Researcher: The target is dehaloperoxidase A from Amphitrite ornata: MGFKQDIATIRGDLRTYAQDIFLAFLNKYPDERRYFKNYVGKSDQELKSMAKFGDHTEKVFNLMMEVADRATDCVPLASDANTLVQMKQHSSLTTGNFEKLFVALVEYMRASGQSFDSQSWDRFGKNLVSALSSAGMK

The starting binder is this nanobody: EVQLVESGGGLVQPGRSLTLSCAASGFTLRFTAMGWYRQAPGKQRELVAAIRPRKTEYADSVKGRFTISRDNAKNSIYLQMNSLRPEDTALYYCARLSVTGNEEDNVWGQGTQVTVSS

Backbone model:
């Protein structure tokens, strides 16, 4: 109930959640901006005004919600992990990038005051990182 | 090291306004849960206002008079206190709210005194 309800909650305001959680990630891990060169040197307000930032983060979170929705007991499908590893957009990424994103996501959920099942999202993030590694991501 | 430093307290007359500030260092307060507590002599510490990523919350006794806000560029939160009453007299603390909800796990500032007296 909690994890699946959380997917519905995020999907219900996807663009706002995607932008805010991704900003939380970039603020917590400033060095991660080197993988997103268009975002270097921009304030949070500047990024939120950029259509491409909104489009990019929404795509990222839409995909994350799809993978989460197909998971069983917070374990993602191996086929989804394989797809994520093979995406050209991910060719320079490692499991560390995903791990940091989920740390920021879980912290956001715990600070939100909403009834997110943050423990399940922590488990899902760790399981996804493991699945990505098994699929060949460094 | 994580630190919270309050300022802006003082002696004011009833009906007047005062703004408290809290500067955070050692962490970025954006997207965290932050709050203001107060403790009057002989009373338990109580949450006055909280600011979270998507909402603010207020104690009933201050709703409509106090406003919590966040300035991410200054890594600071504020408490605007309007229409002050003698019962608002207290030591006011800034806090980063724990994820457990247990006040012992909060990060606390040292406090700033607000005294409302004619």
């Amino acid at each position: 109930m909690g994890f699946k309800q959380d997917i519905a909650t995020i999907r219900g305001d996807l663009r706002t959640y995607a932008q805010d959680i991704f900003l939380a990630f970039l603020n917590k891990y400033p060095d991660e901006r080197r993988y997103f060169k268009n975002y270097v040197g921009k304030s949070d307000q500047e990024l939120k005004s950029m259509a491409k930032f909104g489009d990019h983060t929404e795509k990222v979170f839409n995909l994350m919600m799809e993978v989460a929705d197909r998971a069983t007991d917070c374990v993602p499908l191996a086929s989804d992990a394989n797809t994520l590893v093979q995406m050209k957009q991910h060719s320079s990424l490692t499991t560390g990038n995903f791990e940091k994103l989920f740390v920021a996501l879980v912290e956001y959920m715990r600070a939100s005051g909403q009834s997110f099942d943050s423990q399940s999202w922590d488990r899902f993030g760790k399981n996804l990182v493991s699945a990505l590694s098994s699929a060949g991501m460094k | 090291e994580v630190q919270l430093v309050e300022s802006g307290g003082g002696l004011v007359q009833p009906g007047r306004s005062l703004t408290l500030s809290c500067a955070a260092s050692g962490f970025t307060l954006r997207f965290t849960a932050m709050g203001w507590y107060r403790q009057a002599p002989g009373k338990q510490r109580e949450l006055v206002a909280a600011i979270r990523p998507r909402k603010t919350e207020y104690a009933d006794s201050v709703k409509g008079r106090f406003t919590i806000s966040r300035d991410n560029a200054k890594n600071s939160i504020y408490l605007q206190m309007n229409s002050l009453r003698p019962e608002d007299t207290a030591l006011y603390y800034c806090a980063r709210l724990s994820v457990t909800g247990n006040e012992e796990d909060n990060v606390w500032g040292q406090g700033t005194q607000v005294t409302v007296s004619s």

Modeller: All structures and outcomes here come from comparing computed predictions, not from measurement.

Researcher: With each chain numbered sequentially, is the binder replacement K55->T beneficial, detrimental or neutral?

Modeller: Detrimental, by prediction. K55, in CDR2, lies against target G113 and hydrogen bonds to its backbone. Threonine may be too short to reach, though the variant has no reliable placement on the target to confirm that. The starting sequence remains the working design.

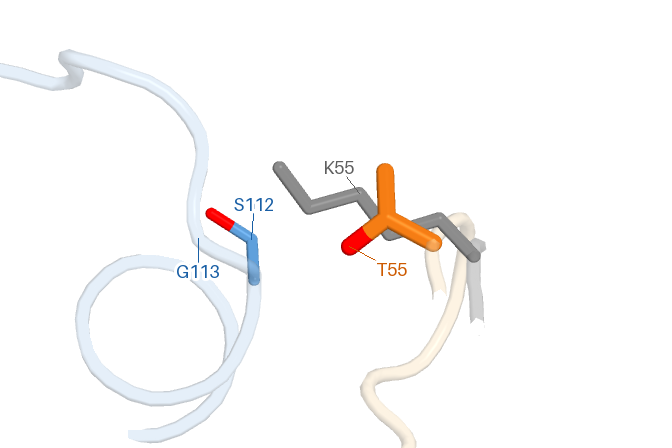
Binder K55->T near target S112 and G113, with the old side chain gray, the new one orange and target residues blue. In every panel, a dashed line is a polar contact in that particular model; the text goes by what most predictions agree on, which may be fewer bonds.

Researcher: Would you expect R52->H, also in CDR2, to destabilise the complex?

Modeller: Yes, it is likely to be greatly destabilised. Binder R52 hydrogen bonds to the backbone of target A111 and rests against S112 and G113. With histidine, the binding arrangement becomes uncertain, perhaps because a compact ring cannot match arginine's reach. R52 stays.

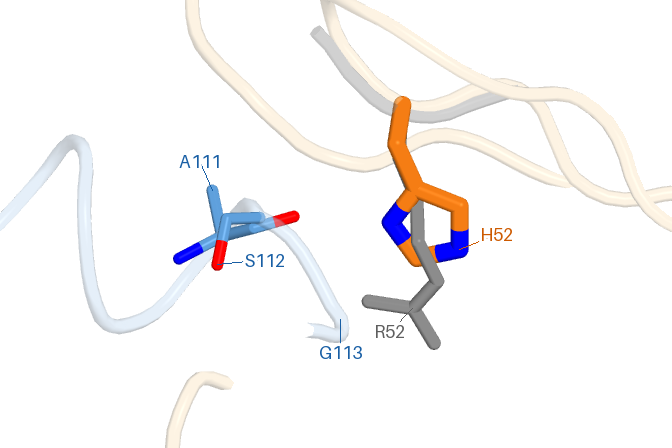
Binder R52->H, laid onto the earlier pose, with target A111, S112 and G113.

Researcher: Does the P53->F variant lose or gain affinity relative to the working design?

Modeller: It is predicted to lose a great deal. This CDR2 proline nestles against target Y108, A111 and S112, at the end of a helix. Phenylalanine adds bulk and removes proline's backbone constraint, either of which could explain why no dependable complex emerges.

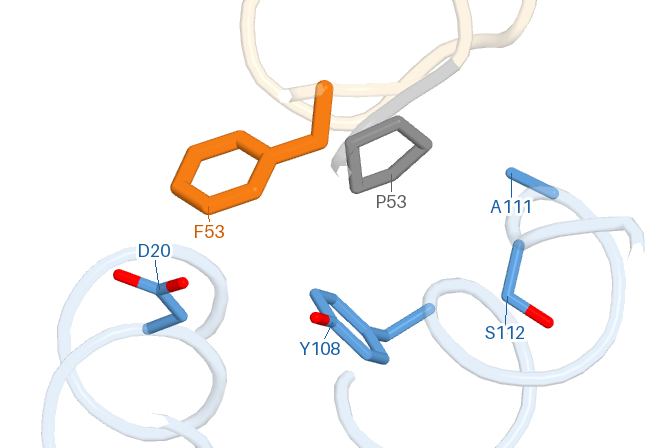
Binder P53->F, laid onto the earlier pose, with target D20, Y108, A111 and S112.

Researcher: Predict how R52->N together with K55->Y affects complex formation.

Modeller: It is predicted to be strongly disfavoured. The pair removes the long CDR2 side chains that hydrogen bond to the target backbone at A111 and G113. The new residues cannot be placed with confidence, and their separate effects are unknown. Neither is kept.

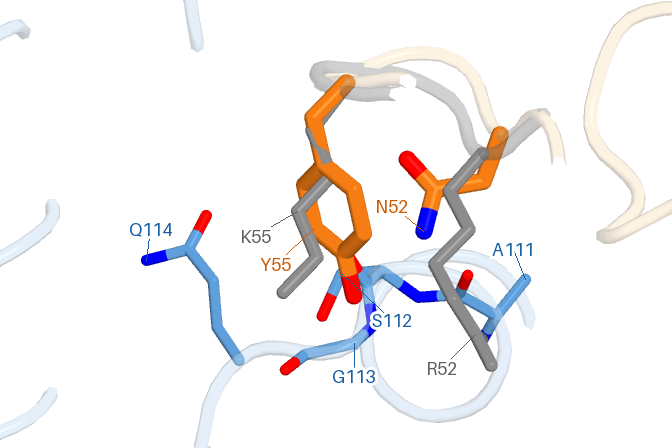
Binder R52->N and K55->Y, laid onto the earlier pose, with target A111 through Q114.

Researcher: Which label fits L29->I in CDR1: beneficial, detrimental or neutral?

Modeller: Beneficial in the prediction, so I29 enters the working design. Neither side chain touches the target steadily. Elsewhere, binder R54 gains a backbone-to-backbone hydrogen bond with target S112 and contact with S112 and Q114, while target A111 loses its contact with binder A33 and its hydrogen bond from binder R52. The effect seems indirect, possibly through isoleucine's branching adjusting how the loops sit.

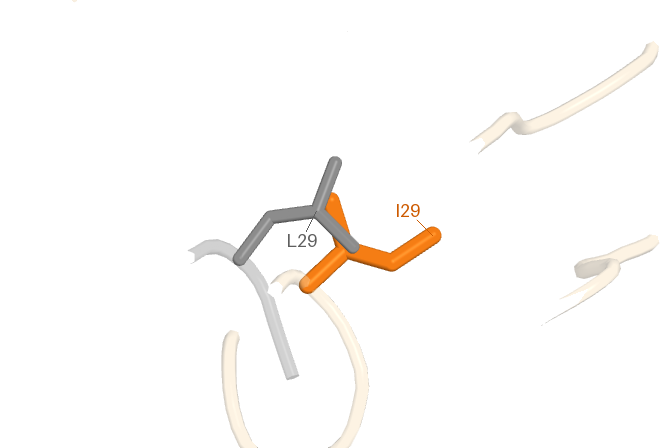
Binder L29->I, with no target residue close enough to be drawn.

Researcher: Is R30->N, next along CDR1, likely to destabilise the complex?

Modeller: No, predicted stability stays about the same. The salt bridge and packing with target D44 give way to a hydrogen bond. Binder T28 meets target N27, and binder A33 and R52 recover their links to target A111, but binder R54 loses its hold on target S112 and Q114. These shifts may cancel out. The working design keeps R30.

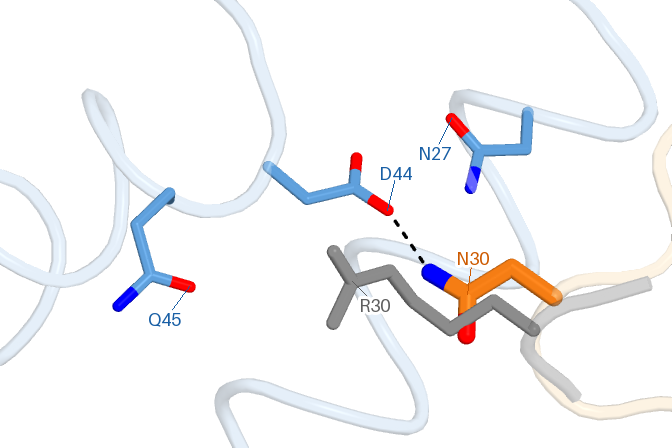
Binder R30->N with target N27, D44 and Q45.

Researcher: Does affinity rise or fall with P53->L plus V99->Y?

Modeller: Predicted affinity falls sharply, so both are set aside. Binder P53 fits against target Y108, A111 and S112, while V99 in CDR3 touches target R110. Both replacements are larger and could crowd these surfaces, but the variant's position is unresolved and the loss cannot be divided between them.

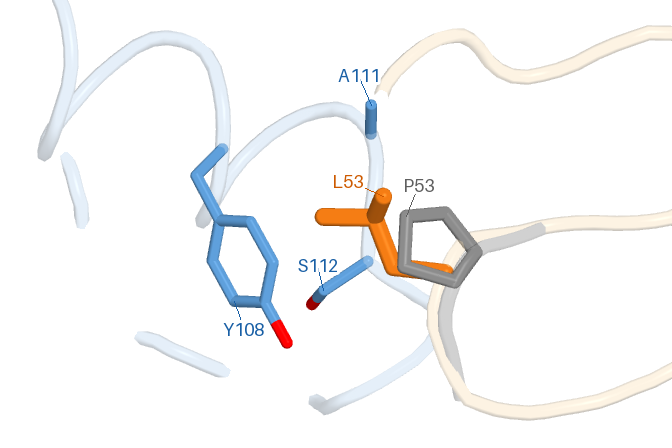
Binder P53->L, laid onto the earlier pose, with target Y108, A111 and S112.

Researcher: What should R54->G, in CDR2, do to complex formation?

Modeller: It is predicted to disfavour it heavily. Binder R54 forms a salt bridge with target D13, hydrogen bonds to Y17, pairs its backbone with that of S112 and touches Y108 and Q114. Glycine has no side chain to do this work and may also loosen the loop. No convincing complex remains, and R54 stays.

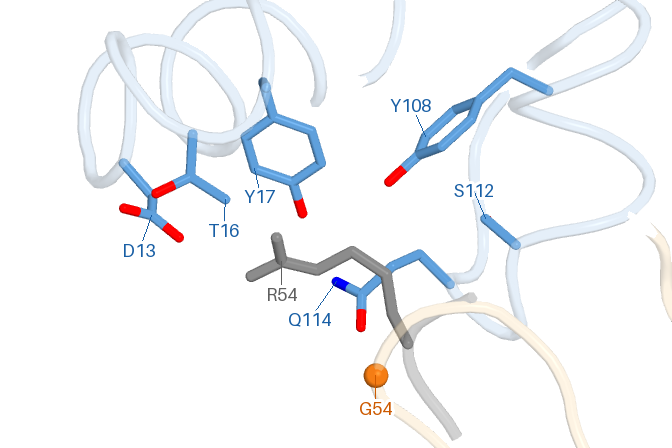
Binder R54->G, laid onto the earlier pose, with target D13, Y17, Y108, S112 and Q114.

Researcher: How would you label F31->L in CDR1 combined with L97->I in CDR3?

Modeller: Beneficial, as modelled, and both join the working design. Leucine covers the same largely nonpolar patch as phenylalanine: target L23, A24 and Y108, along with D20. Binder position 97 makes no steady target contact before or after. Binder R30 gains a salt bridge with target D20, and binder A33 and R52 regain their links to target A111, which binder P53 no longer touches. A smaller residue at 31 may let the loops settle differently, but neither replacement can be credited alone.

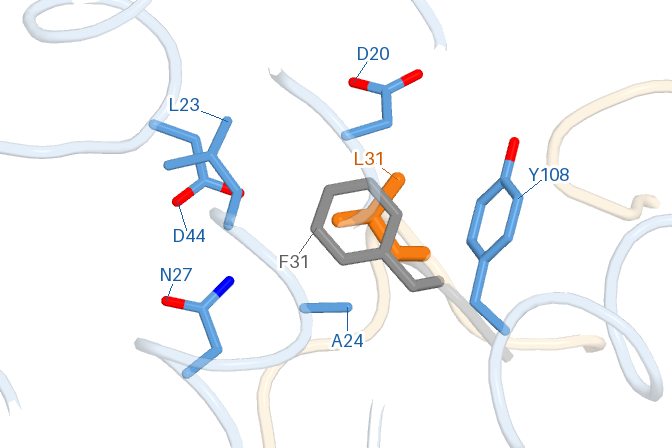
Binder F31->L with target D20, L23, A24 and Y108.

Researcher: Would L31->Y with P53->S make the complex less stable?

Modeller: Yes, much less stable in the prediction, with no trustworthy binding arrangement. Tyrosine brings a large ring and a hydroxyl to the patch around target L23 and A24, while serine gives up proline's rigid ring beside target Y108 and S112. Either could be responsible, and neither is kept.

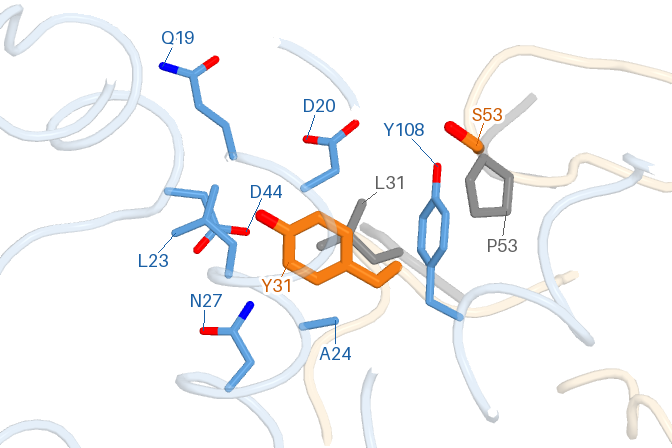
Binder L31->Y and P53->S, laid onto the earlier pose, with target D20, L23, A24 and Y108.

Researcher: Does P53->L on its own lose or gain affinity?

Modeller: It is expected to lose heavily. Proline now contacts target Y108 and S112, whereas leucine's contacts cannot be reliably assigned. Leucine is nonpolar too, so hydrophobicity alone appears insufficient here.

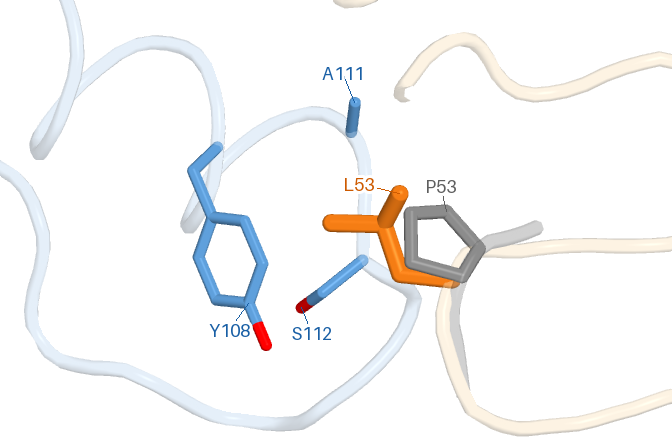
Binder P53->L with target Y108, A111 and S112.

Researcher: Predict the outcome of P53->T for complex formation.

Modeller: Formation is predicted to be strongly disfavoured, and the fit against target Y108 and S112 becomes uncertain. Threonine is close to proline in size, so bulk is unlikely to explain every loss at this position. The ring's shape, or its restraint on the loop, fits them all better.

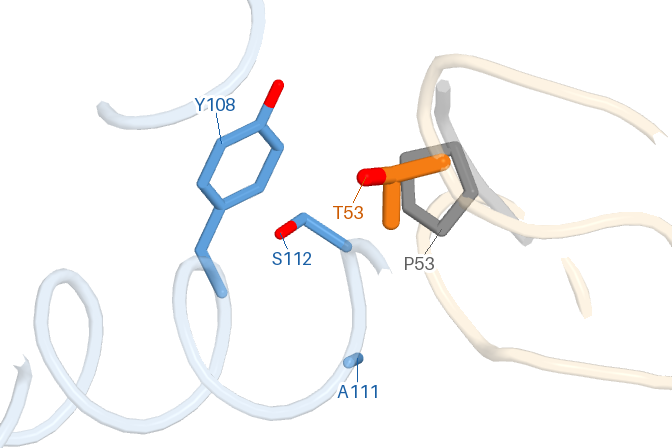
Binder P53->T with target Y108, A111 and S112.

Researcher: Is R52->Y beneficial, detrimental or neutral?

Modeller: Highly detrimental, by prediction, leaving the binder without a well-defined position. Tyrosine can donate a hydrogen bond, but its stiff ring probably cannot follow target S112 and G113 and meet the A111 backbone as arginine does.

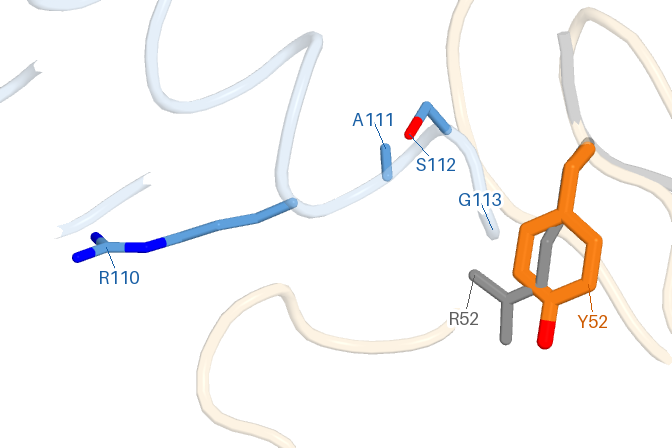
Binder R52->Y with target R110 through G113.

Researcher: Do you expect R54->Q to destabilise the complex?

Modeller: Yes, severe destabilisation is expected, and the new contacts are unclear. Glutamine can form hydrogen bonds, but it is shorter than arginine and cannot make the salt bridge to target D13. Together with the glycine result, this suggests that charge and reach matter beside target D13 and Y17.

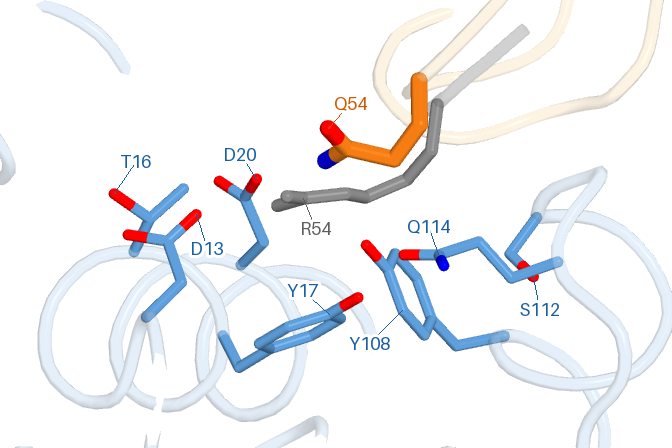
Binder R54->Q, laid onto the earlier pose, with target D13, Y17, S112 and Q114.

Researcher: Is affinity lost or gained with R52->F?

Modeller: Much of the predicted affinity is lost, and no credible placement emerges. Phenylalanine offers surface for packing against target S112 and G113, but its side chain cannot hydrogen bond to the A111 backbone, which may be part of the cost. The working design is unchanged.

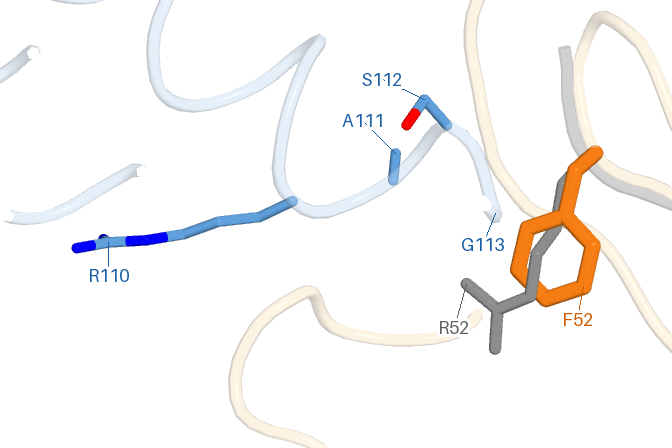
Binder R52->F, laid onto the earlier pose, with target R110 through G113.

Researcher: How does R30->N affect complex formation in the present working design?

Modeller: Formation is predicted to be favoured, and N30 is carried forward. Here arginine makes salt bridges with target D20 and D44 but also sits near the positive target K48. Asparagine hydrogen bonds to D44, and binder T28 gains contact with target N27. Relief of repulsion may outweigh the lost salt bridges. The same replacement is about neutral without L31 and I97, where it also costs binder R54 some contacts, so its value seems to depend on context.

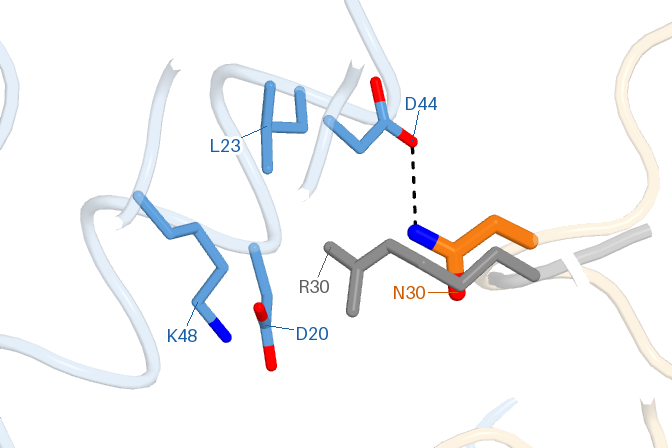
Binder R30->N with target D20, L23, D44 and K48.

Researcher: Choose a label for R52->W: beneficial, detrimental or neutral.

Modeller: Strongly detrimental, as computed. Arginine runs along target A111, S112 and G113 and bonds to the A111 backbone, while the tryptophan variant has no settled arrangement. Like the other replacements here, it lacks a long flexible chain with a charged, hydrogen-bonding tip, which may be what this helix end requires.

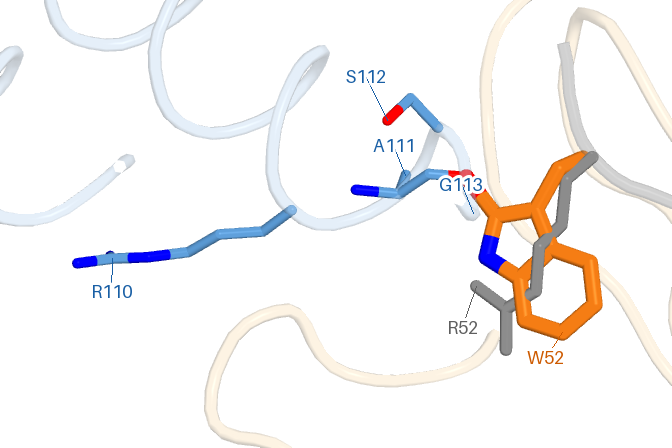
Binder R52->W with target R110 through G113.

Researcher: Would V99->R, in CDR3, destabilise the complex?

Modeller: Yes, the predicted destabilisation is large, so V99 stays. Valine leans against target E107 and R110. Arginine keeps those contacts and adds a salt bridge to E107, but brings its positive charge close to R110. That repulsion, perhaps with the extra bulk, appears to outweigh the salt bridge.

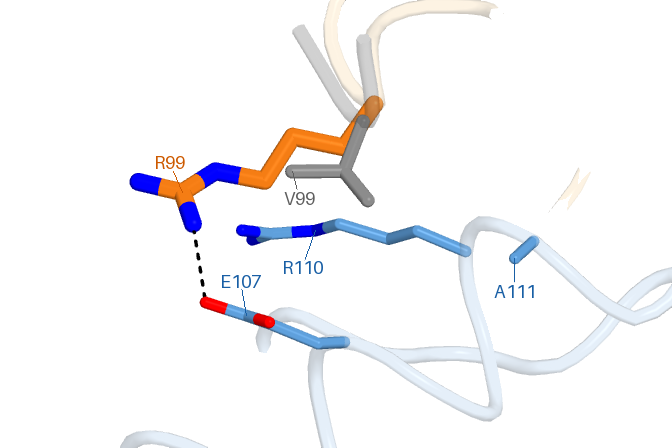
Binder V99->R with target E107, R110 and A111.

Researcher: Which design ranks best overall?

Modeller: The one carrying L29->I, R30->N, F31->L and L97->I. It is predicted to bind far better than the start, and its interface is modelled with confidence: EVQLVESGGGLVQPGRSLTLSCAASGFTINLTAMGWYRQAPGKQRELVAAIRPRKTEYADSVKGRFTISRDNAKNSIYLQMNSLRPEDTALYYCARISVTGNEEDNVWGQGTQVTVSS

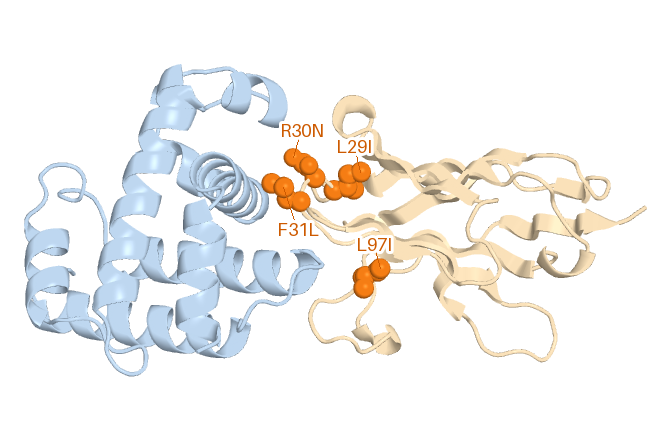
The whole final complex, with the target pale blue, the binder pale orange and side chains that differ from the start as orange spheres.

Researcher: What does this target want from a binder?

Modeller: The predictions favour an interface carried by CDR2. They favour arginine at binder position 52 for the target backbone at A111, proline at 53 against target Y108 and S112, and arginine at 54 reaching target D13, Y17 and Q114. Lysine at 55, beside target G113, is preferred to threonine.

In CDR1, they favour a nonpolar residue at 31 against target L23 and A24, with leucine supported only in combination with I97. In that setting, neutral asparagine at 30 suits target D44, where target K48 is nearby. Isoleucine at 29 seems to help indirectly. In CDR3, small, uncharged valine at 99 suits target E107 and R110.

They argue against aromatic rings at binder position 52, giving up proline at 53, and shorter, neutral residues at 54. They also caution against placing positive charge near target K48 or R110, even where a salt bridge is available.